# Nanobody mutations against a pentapeptide repeat-containing protein from Leucobacter sp. OH1287

Target sequence: MSMEKLTRSQVKYMVARARSEKRLVLFQDVDLSGVNLENLDLRKVTFRRVKLYDTVFNRSDLRNATFMDCDLTRANFSFVDARNIHIRWCVFDPERWRVSDTCRLGSCER

Starting nanobody, numbered sequentially along the chain: DVQLQASGGGSVQAGGSLRLSCVASQNVSRFYFSGWYRQVPGSQRERVALIFDDDTTYAGSVEGRFTISRDNAKNSIYLQMNNLKPEDSAVYYCRAYLEGFYWGQGTQVTVSS

Structure prediction before any mutation:
Amino acid sequence: MSMEKLTRSQVKYMVARARSEKRLVLFQDVDLSGVNLENLDLRKVTFRRVKLYDTVFNRSDLRNATFMDCDLTRANFSFVDARNIHIRWCVFDPERWRVSDTCRLGSCER
Amino acid sequence: DVQLQASGGGSVQAGGSLRLSCVASQNVSRFYFSGWYRQVPGSQRERVALIFDDDTTYAGSVEGRFTISRDNAKNSIYLQMNNLKPEDSAVYYCRAYLEGFYWGQGTQVTVSS
């Protein structure tokens, strides 16, 4: 069964609405592959079991964001603010692992 | 925790209409998106219609014939199916997303030629 594919506009709406309702911003079991998520405030957003293949995060604020069990293969994190980012049990491209103060290439299993 | 109860299936002649209903245990206005999916035995479930906030989308095979809607007062999501064809025969499921996905039980639609 394929995951529901979301658009940039849908992601922005879900983030804004969760914050206005003071709820955790959580994306779970959705497909964001190839989605342009650059220049967004994604602080404290959690991605759990999300397809993030080829997703573009360039210049986004990812402080205190969490990625769990995600496919981050070919995801682009250029110029992100990654302070306190948490990446656990994710798949990603070793050659593009300039990500996170808390996670080095090959150490995301914990 | 969300429970969804789908109903309204049945048998109908080609060209006929049916309306499916999905009653939720939570306010349907809280869902980020809701949809209807269908499954023919031996195949994967396919999306038929989706409503995200007030935006609707449809599978090409049903566009112009099916209409998804939401009634907050009745806590329900509907699928109005017009001009039904034999290839529309399937088990139909409603689905909703809040903090994750929830599925309703299926309701059978059978369209005879």

All structures and effects described here came from computation, and none was measured in an experiment.

## F to D at position 31

Mutating F to D at position 31, in CDR1, was predicted to be damaging. F31 had only grazed the target's R17, yet the variant could not be placed on the target with confidence. So faint a contact did not explain the loss, and the starting design remained the baseline.

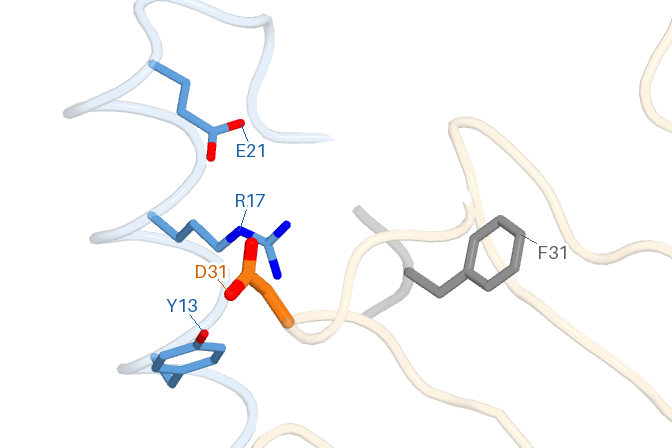
F to D at position 31, overlaid on the earlier pose near target Y13, R17 and E21, with the old side chain gray, the new one orange and target residues blue. These views use one predicted model apiece and draw its polar contacts as dashes; the discussion ignores those that don't recur across predictions.

## L to D at position 98

With D in place of L at position 98, in CDR3, the variant came out ahead in the prediction and became the baseline. L98 had no consistent partner, whereas D98 formed a salt bridge with the target's R23. The binder's E99 also paired with R23, while its Y32 lost a hydrogen bond to that residue and other hydrogen bonds shifted. An acid probably suited this spot better than a hydrocarbon because it could complement the arginine's positive charge.

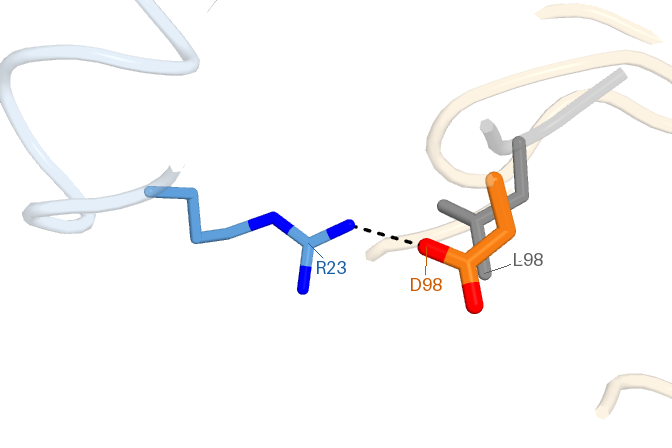
L to D at position 98, beside target R23.

## D to E at position 53

Lengthening D to E at position 53, in CDR2, was predicted to diminish binding. D53 had rested against the target's Y13. E53 kept that contact and added a hydrogen bond to Y13 and a salt bridge with the target's R17. The extra contacts did not translate into a better design, perhaps because the longer side chain was harder to accommodate, and D53 stayed.

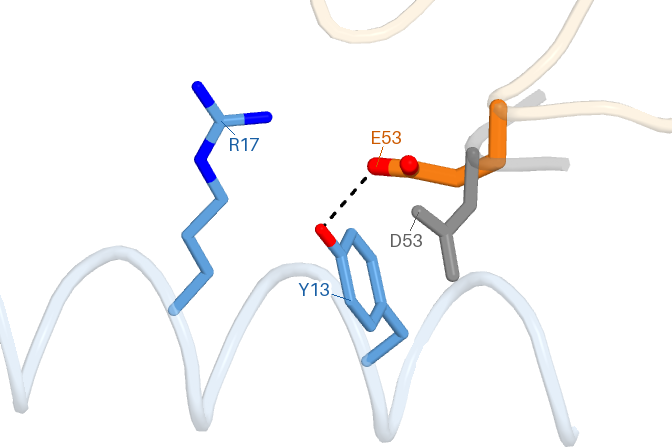
D to E at position 53, with target Y13 and R17.

## G to H at position 100

The mutation of G to H at position 100, in CDR3, was predicted to be tolerated, leaving the result about the same. Glycine had hardly reached the target's Q28, and histidine formed a hydrogen bond with it. Elsewhere, CDR1 gained hydrogen bonds to the target's R17 and R23, but contacts with its Y13, M14 and L26 were lost. Gains and losses may have cancelled, and the baseline kept G100.

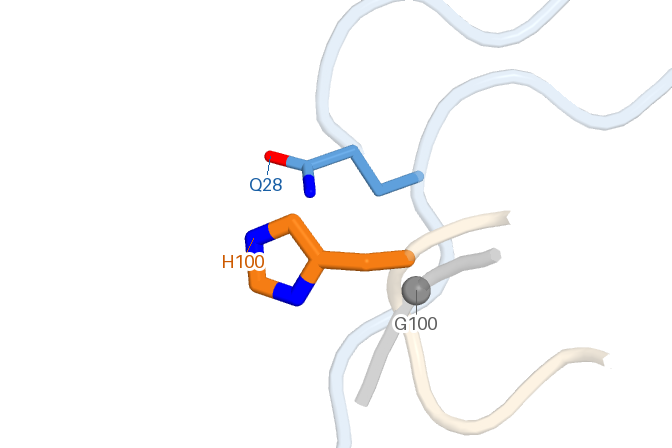
G to H at position 100, next to target Q28.

## D to M at position 53

A variant with M for D at position 53 came out behind in the prediction and was dropped. Methionine lay against the target's Y13 as aspartate had. The binder's Y32 gained hydrogen bonds, but its F52 lost contact with the target's M14, and its E99 no longer lay against R23. Since glutamate had also fared worse, length seemed a likelier problem here than charge.

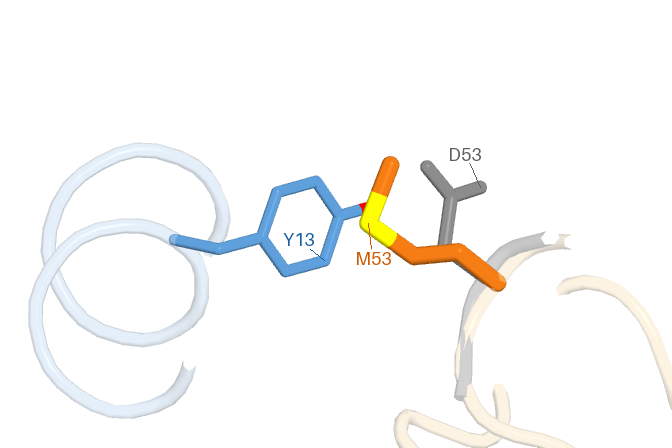
D to M at position 53, beside target Y13.

## F to Y at position 101

Changing F to Y at position 101, in CDR3, was predicted to boost binding, and this variant became the baseline. F101 had made contact with the target's E4 and V30. Y101 instead lay against the target's D29 and formed hydrogen bonds with the backbone of E4 and D29, while CDR1 gained hydrogen bonds to R17 and R23. A few other contacts were lost, but the added hydroxyl appeared to suit a site with exposed backbone polar groups.

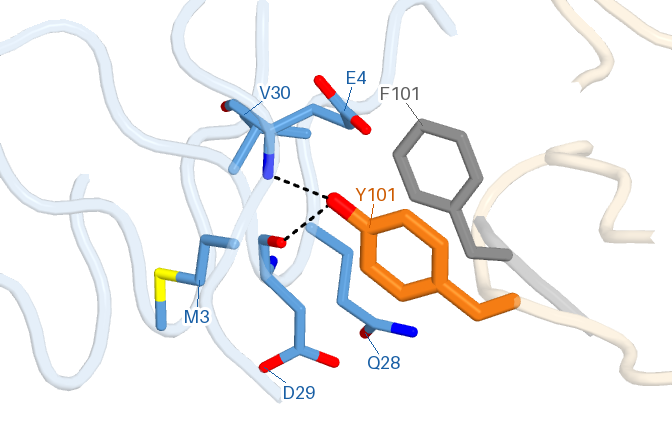
F to Y at position 101, among target M3, E4, Q28, D29 and V30.

## D to G at position 98

Replacing D with G at position 98 was predicted to be damaging. The salt bridge with the target's R23 disappeared, glycine found no lasting contact, and the binder's E99 came away from the target's L26. This suggested that the earlier gain had come from supplying an acid and not merely from removing leucine. D98 was retained.

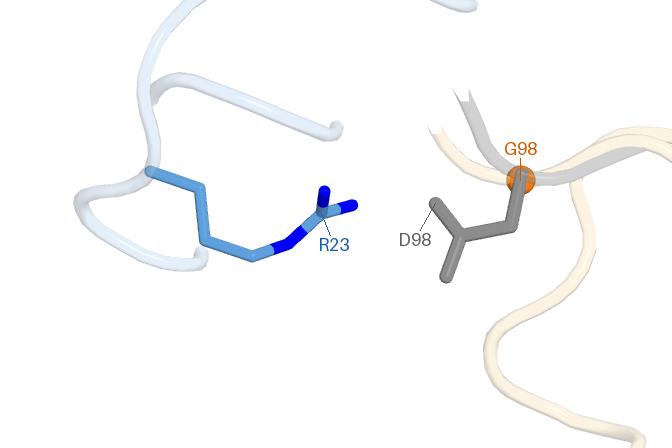
D to G at position 98, near target R23.

## S to D at position 29 and F to Q at position 52

Together, S to D at position 29 in CDR1 and F to Q at position 52 in CDR2 came out far behind in the prediction. The backbone of S29 had formed a hydrogen bond with the target's R17, and F52 had sat against the target's Q10 and M14. The variant had no reliable binding pose and was discarded. Losing the aromatic ring was a plausible cause, but the effects of the paired mutations could not be separated.

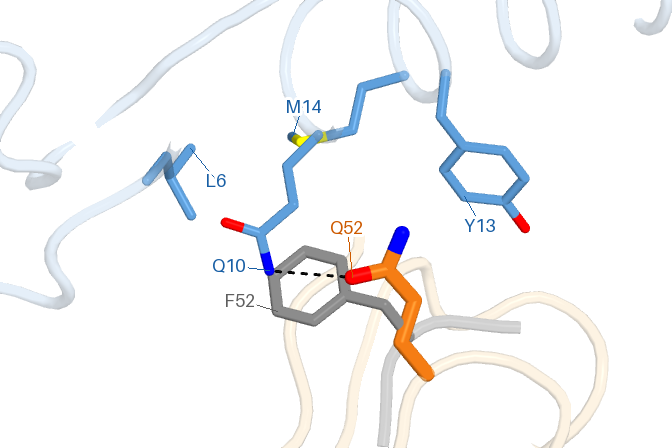
F to Q at position 52, with target L6, Q10, Y13 and M14.

## F to T at position 33

Binding was predicted to diminish sharply when F was mutated to T at position 33, in CDR1. F33 had covered the target's E4 and L6, and with threonine no dependable pose emerged. A small, polar side chain probably could not replace the ring's broad nonpolar surface, so F33 stayed.

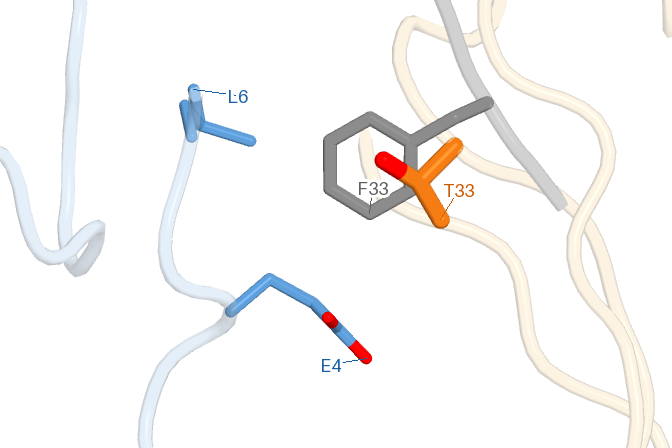
F to T at position 33, overlaid on the earlier pose beside target E4 and L6.

## F to H at position 52

On its own, F to H at position 52 was predicted to be highly damaging and was not kept. Histidine touched the target's Q10 and M14 just as phenylalanine had, so the contacts alone did not account for the drop. One reading, consistent with the glutamine variant, was that the surface around M14 preferred a nonpolar ring to a polar side chain.

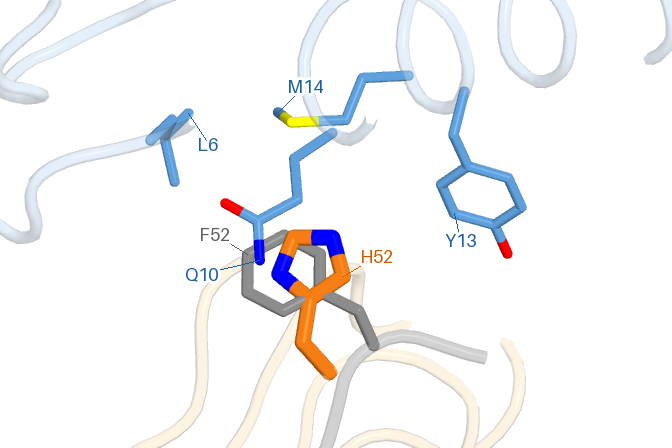
F to H at position 52, facing target L6, Q10, Y13 and M14.

## F to Y at position 31

The variant carrying Y for F at position 31 fell far behind in the prediction. Both residues formed a hydrogen bond to the target's R17 through their backbone, leaving no visible explanation at the interface. The same added hydroxyl that had helped at position 101 was unwelcome here, and the baseline kept F31.

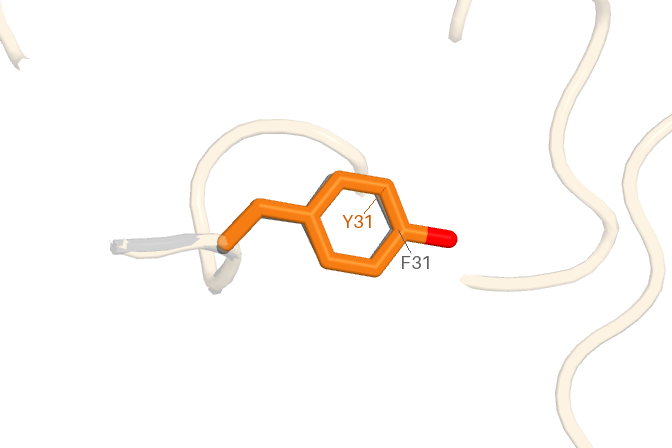
F to Y at position 31, with no target residue close enough to be drawn.

## E to Y at position 99 and G to Q at position 100

Combining E to Y at position 99 with G to Q at position 100, both in CDR3, was predicted to be advantageous and set a new baseline. E99 had formed a salt bridge with the target's R23, touched its L26 and made a backbone hydrogen bond to its Q28. Y99 gave up the salt bridge but lay against R23 and L26, kept the bond to Q28 and added one to the backbone of the target's L24. The binder's Y32 lost its hydrogen bond to R23.

Neither glycine nor glutamine at position 100 had a stable partner. The contacts therefore pointed toward tyrosine, whose ring can rest on both arginine and leucine, but no variant isolated its contribution.

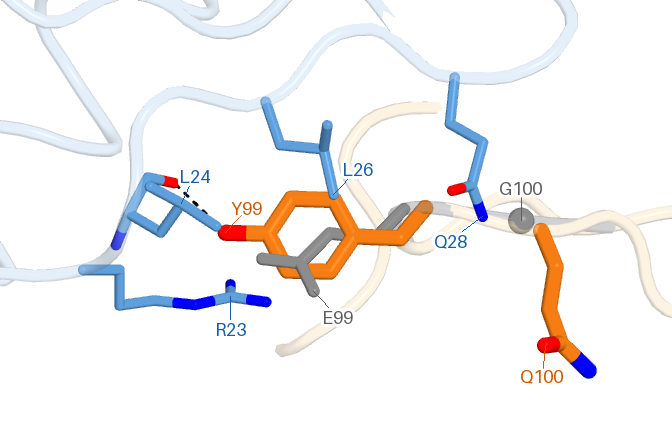
E to Y at position 99 and G to Q at position 100, with target R23, L24, L26 and Q28.

## Y to L at position 97

Mutating Y to L at position 97, in CDR3, was predicted to diminish binding greatly. Y97 had nestled against the target's M14 and V30 while forming a hydrogen bond with the backbone of its Q28. Leucine offered neither a ring nor a hydroxyl, which may be why the variant could not be positioned confidently. Y97 remained.

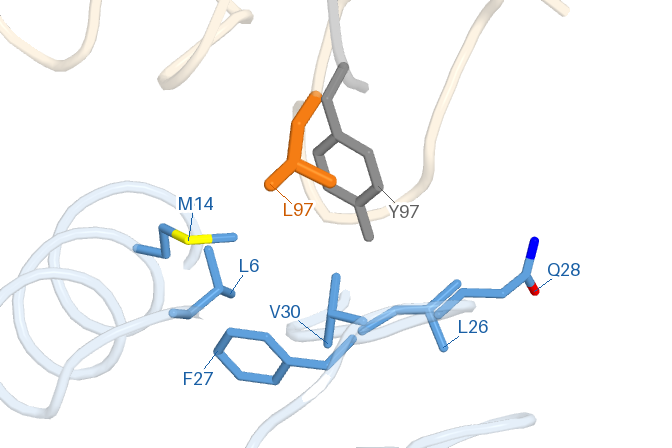
Y to L at position 97, among target L6, M14, L26, F27, Q28 and V30.

## R to Y at position 95 and D to G at position 98

The pairing of R to Y at position 95 with D to G at position 98, both in CDR3, was predicted to be strongly damaging and was set aside. R95 had formed a salt bridge with the target's E4 and a hydrogen bond with the backbone of its S2. Y95 touched E4 and made a hydrogen bond to it, but could not supply a positive charge. G98 again lost the salt bridge with the target's R23. Losing both charge pairings probably outweighed contacts gained elsewhere, although glycine had already been harmful alone and the share due to position 95 was uncertain.

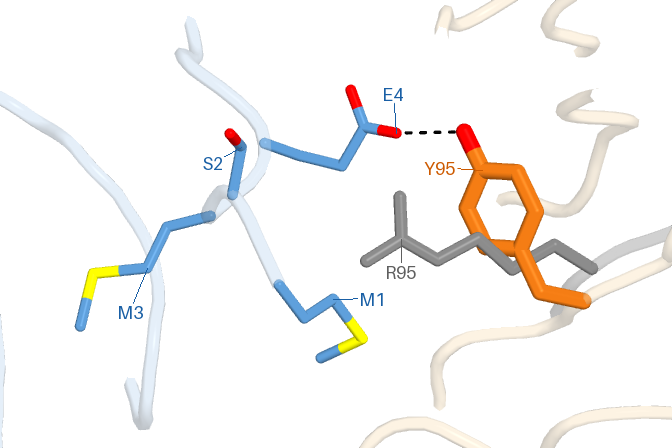
R to Y at position 95, near target M1, S2, M3 and E4.

## Y to F at position 97

With F replacing Y at position 97, the design came out far behind in the prediction, and the baseline stood. F97 still touched the target's V30 but lost contact with M14 and the hydrogen bond to the Q28 backbone. The salt bridge between the binder's D98 and the target's R23 also disappeared. Taken with the leucine variant, this suggested that nonpolar bulk was insufficient and that the hydroxyl helped hold CDR3 in place.

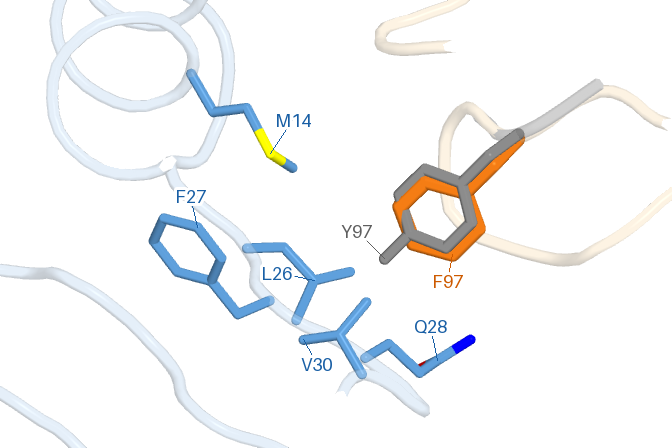
Y to F at position 97, with target M14, L26, F27, Q28 and V30.

## Y to F at position 101

Reverting Y to F at position 101 was predicted to diminish binding. The ring returned to the target's E4 and V30, and the hydrogen bonds to the backbone of its E4 and D29 were gone. The binder's R95 also lost its bond to the target's S2, and new framework contacts with the target's M1 evidently did not compensate. The comparison had now favored tyrosine in both directions, and Y101 stayed.

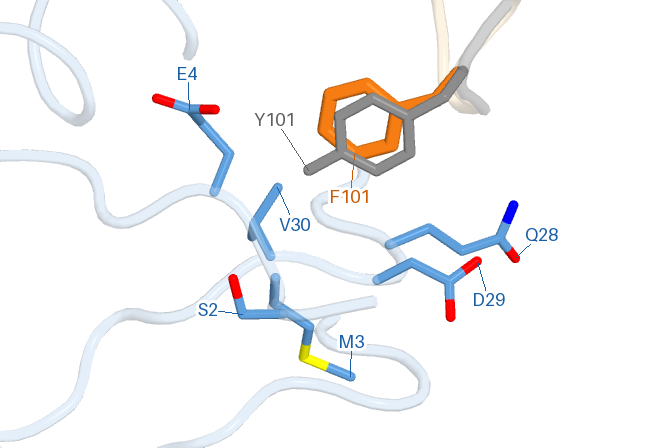
Y to F at position 101, among target S2, M3, E4, Q28, D29 and V30.

## D to G at position 53

Trimming D to G at position 53 was predicted to be advantageous, and the variant became the baseline. Glycine only brushed the target's Y13, where aspartate had rested against it. However, the binder's F52 regained contact with the target's M14 and its W103 reached M1, while its L50 left E4. Since the longer glutamate and methionine had both fared worse, removing the side chain may have given neighboring F52 room to settle.

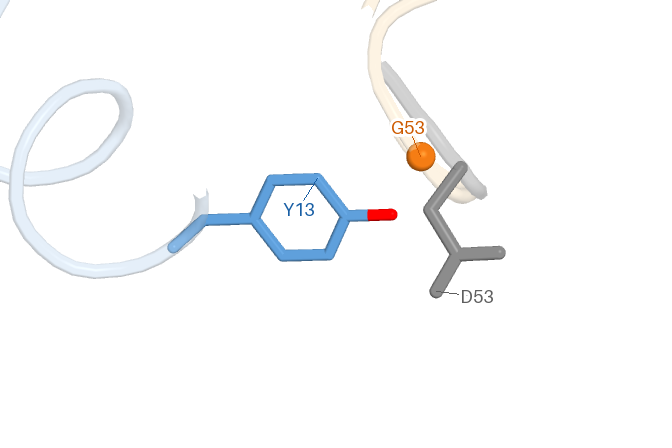
D to G at position 53, beside target Y13.

## F to E at position 31

A mutation of F to E at position 31 came out far behind in the prediction and was not adopted. F31 had formed a backbone hydrogen bond with the target's R17, whereas the variant yielded no trustworthy pose. Aspartate, tyrosine and glutamate had all fared worse here. Phenylalanine may have supported the shape of CDR1, although the contacts could not establish this.

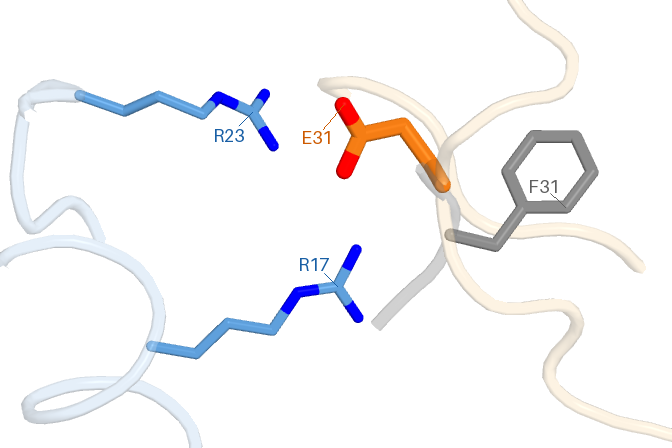
F to E at position 31, overlaid on the earlier pose near target R17 and R23.

## The final design

The best design carried D to G at position 53, L to D at position 98, E to Y at position 99, G to Q at position 100 and F to Y at position 101. It came out far ahead of the starting nanobody in the prediction, with a confidently modelled interface.

Final sequence: DVQLQASGGGSVQAGGSLRLSCVASQNVSRFYFSGWYRQVPGSQRERVALIFGDDTTYAGSVEGRFTISRDNAKNSIYLQMNNLKPEDSAVYYCRAYDYQYYWGQGTQVTVSS

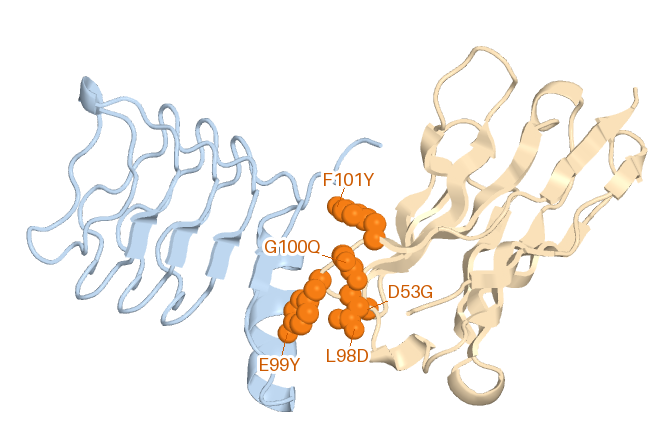
The whole final complex, with the target pale blue, the binder pale orange and the side chains that differ from the start as orange spheres.

## What this target wants from a binder

The predictions favored tyrosines in CDR3 that combined ring contacts with hydrogen bonds to the target's backbone. Y97 reached Q28 and Y101 reached E4 and D29, and phenylalanine was a poorer choice at both positions. Y99 bonded to the target's L24 in a similar way, though it was tested only alongside Q100.

They also favored an acid at binder position 98, opposite the target's R23, and phenylalanines at positions 33 and 52, over the target's E4, L6, Q10, Y13 and M14. In the final model, binder residues 29 to 31 held the target's R17 through their backbone, and Y32 lay against M14, R17 and R23. The binder's Y37, R47 and R95 surrounded the target's E4, although none was mutated alone.

Glycine was the preferred residue among those tried at position 53, while position 100 tolerated histidine. The predictions argued against longer side chains at 53, polar replacements at 33 and 52, losing the acid at 98 or the hydroxyls at 97 and 101, and replacing F31, even though its side chain made little contact with the target.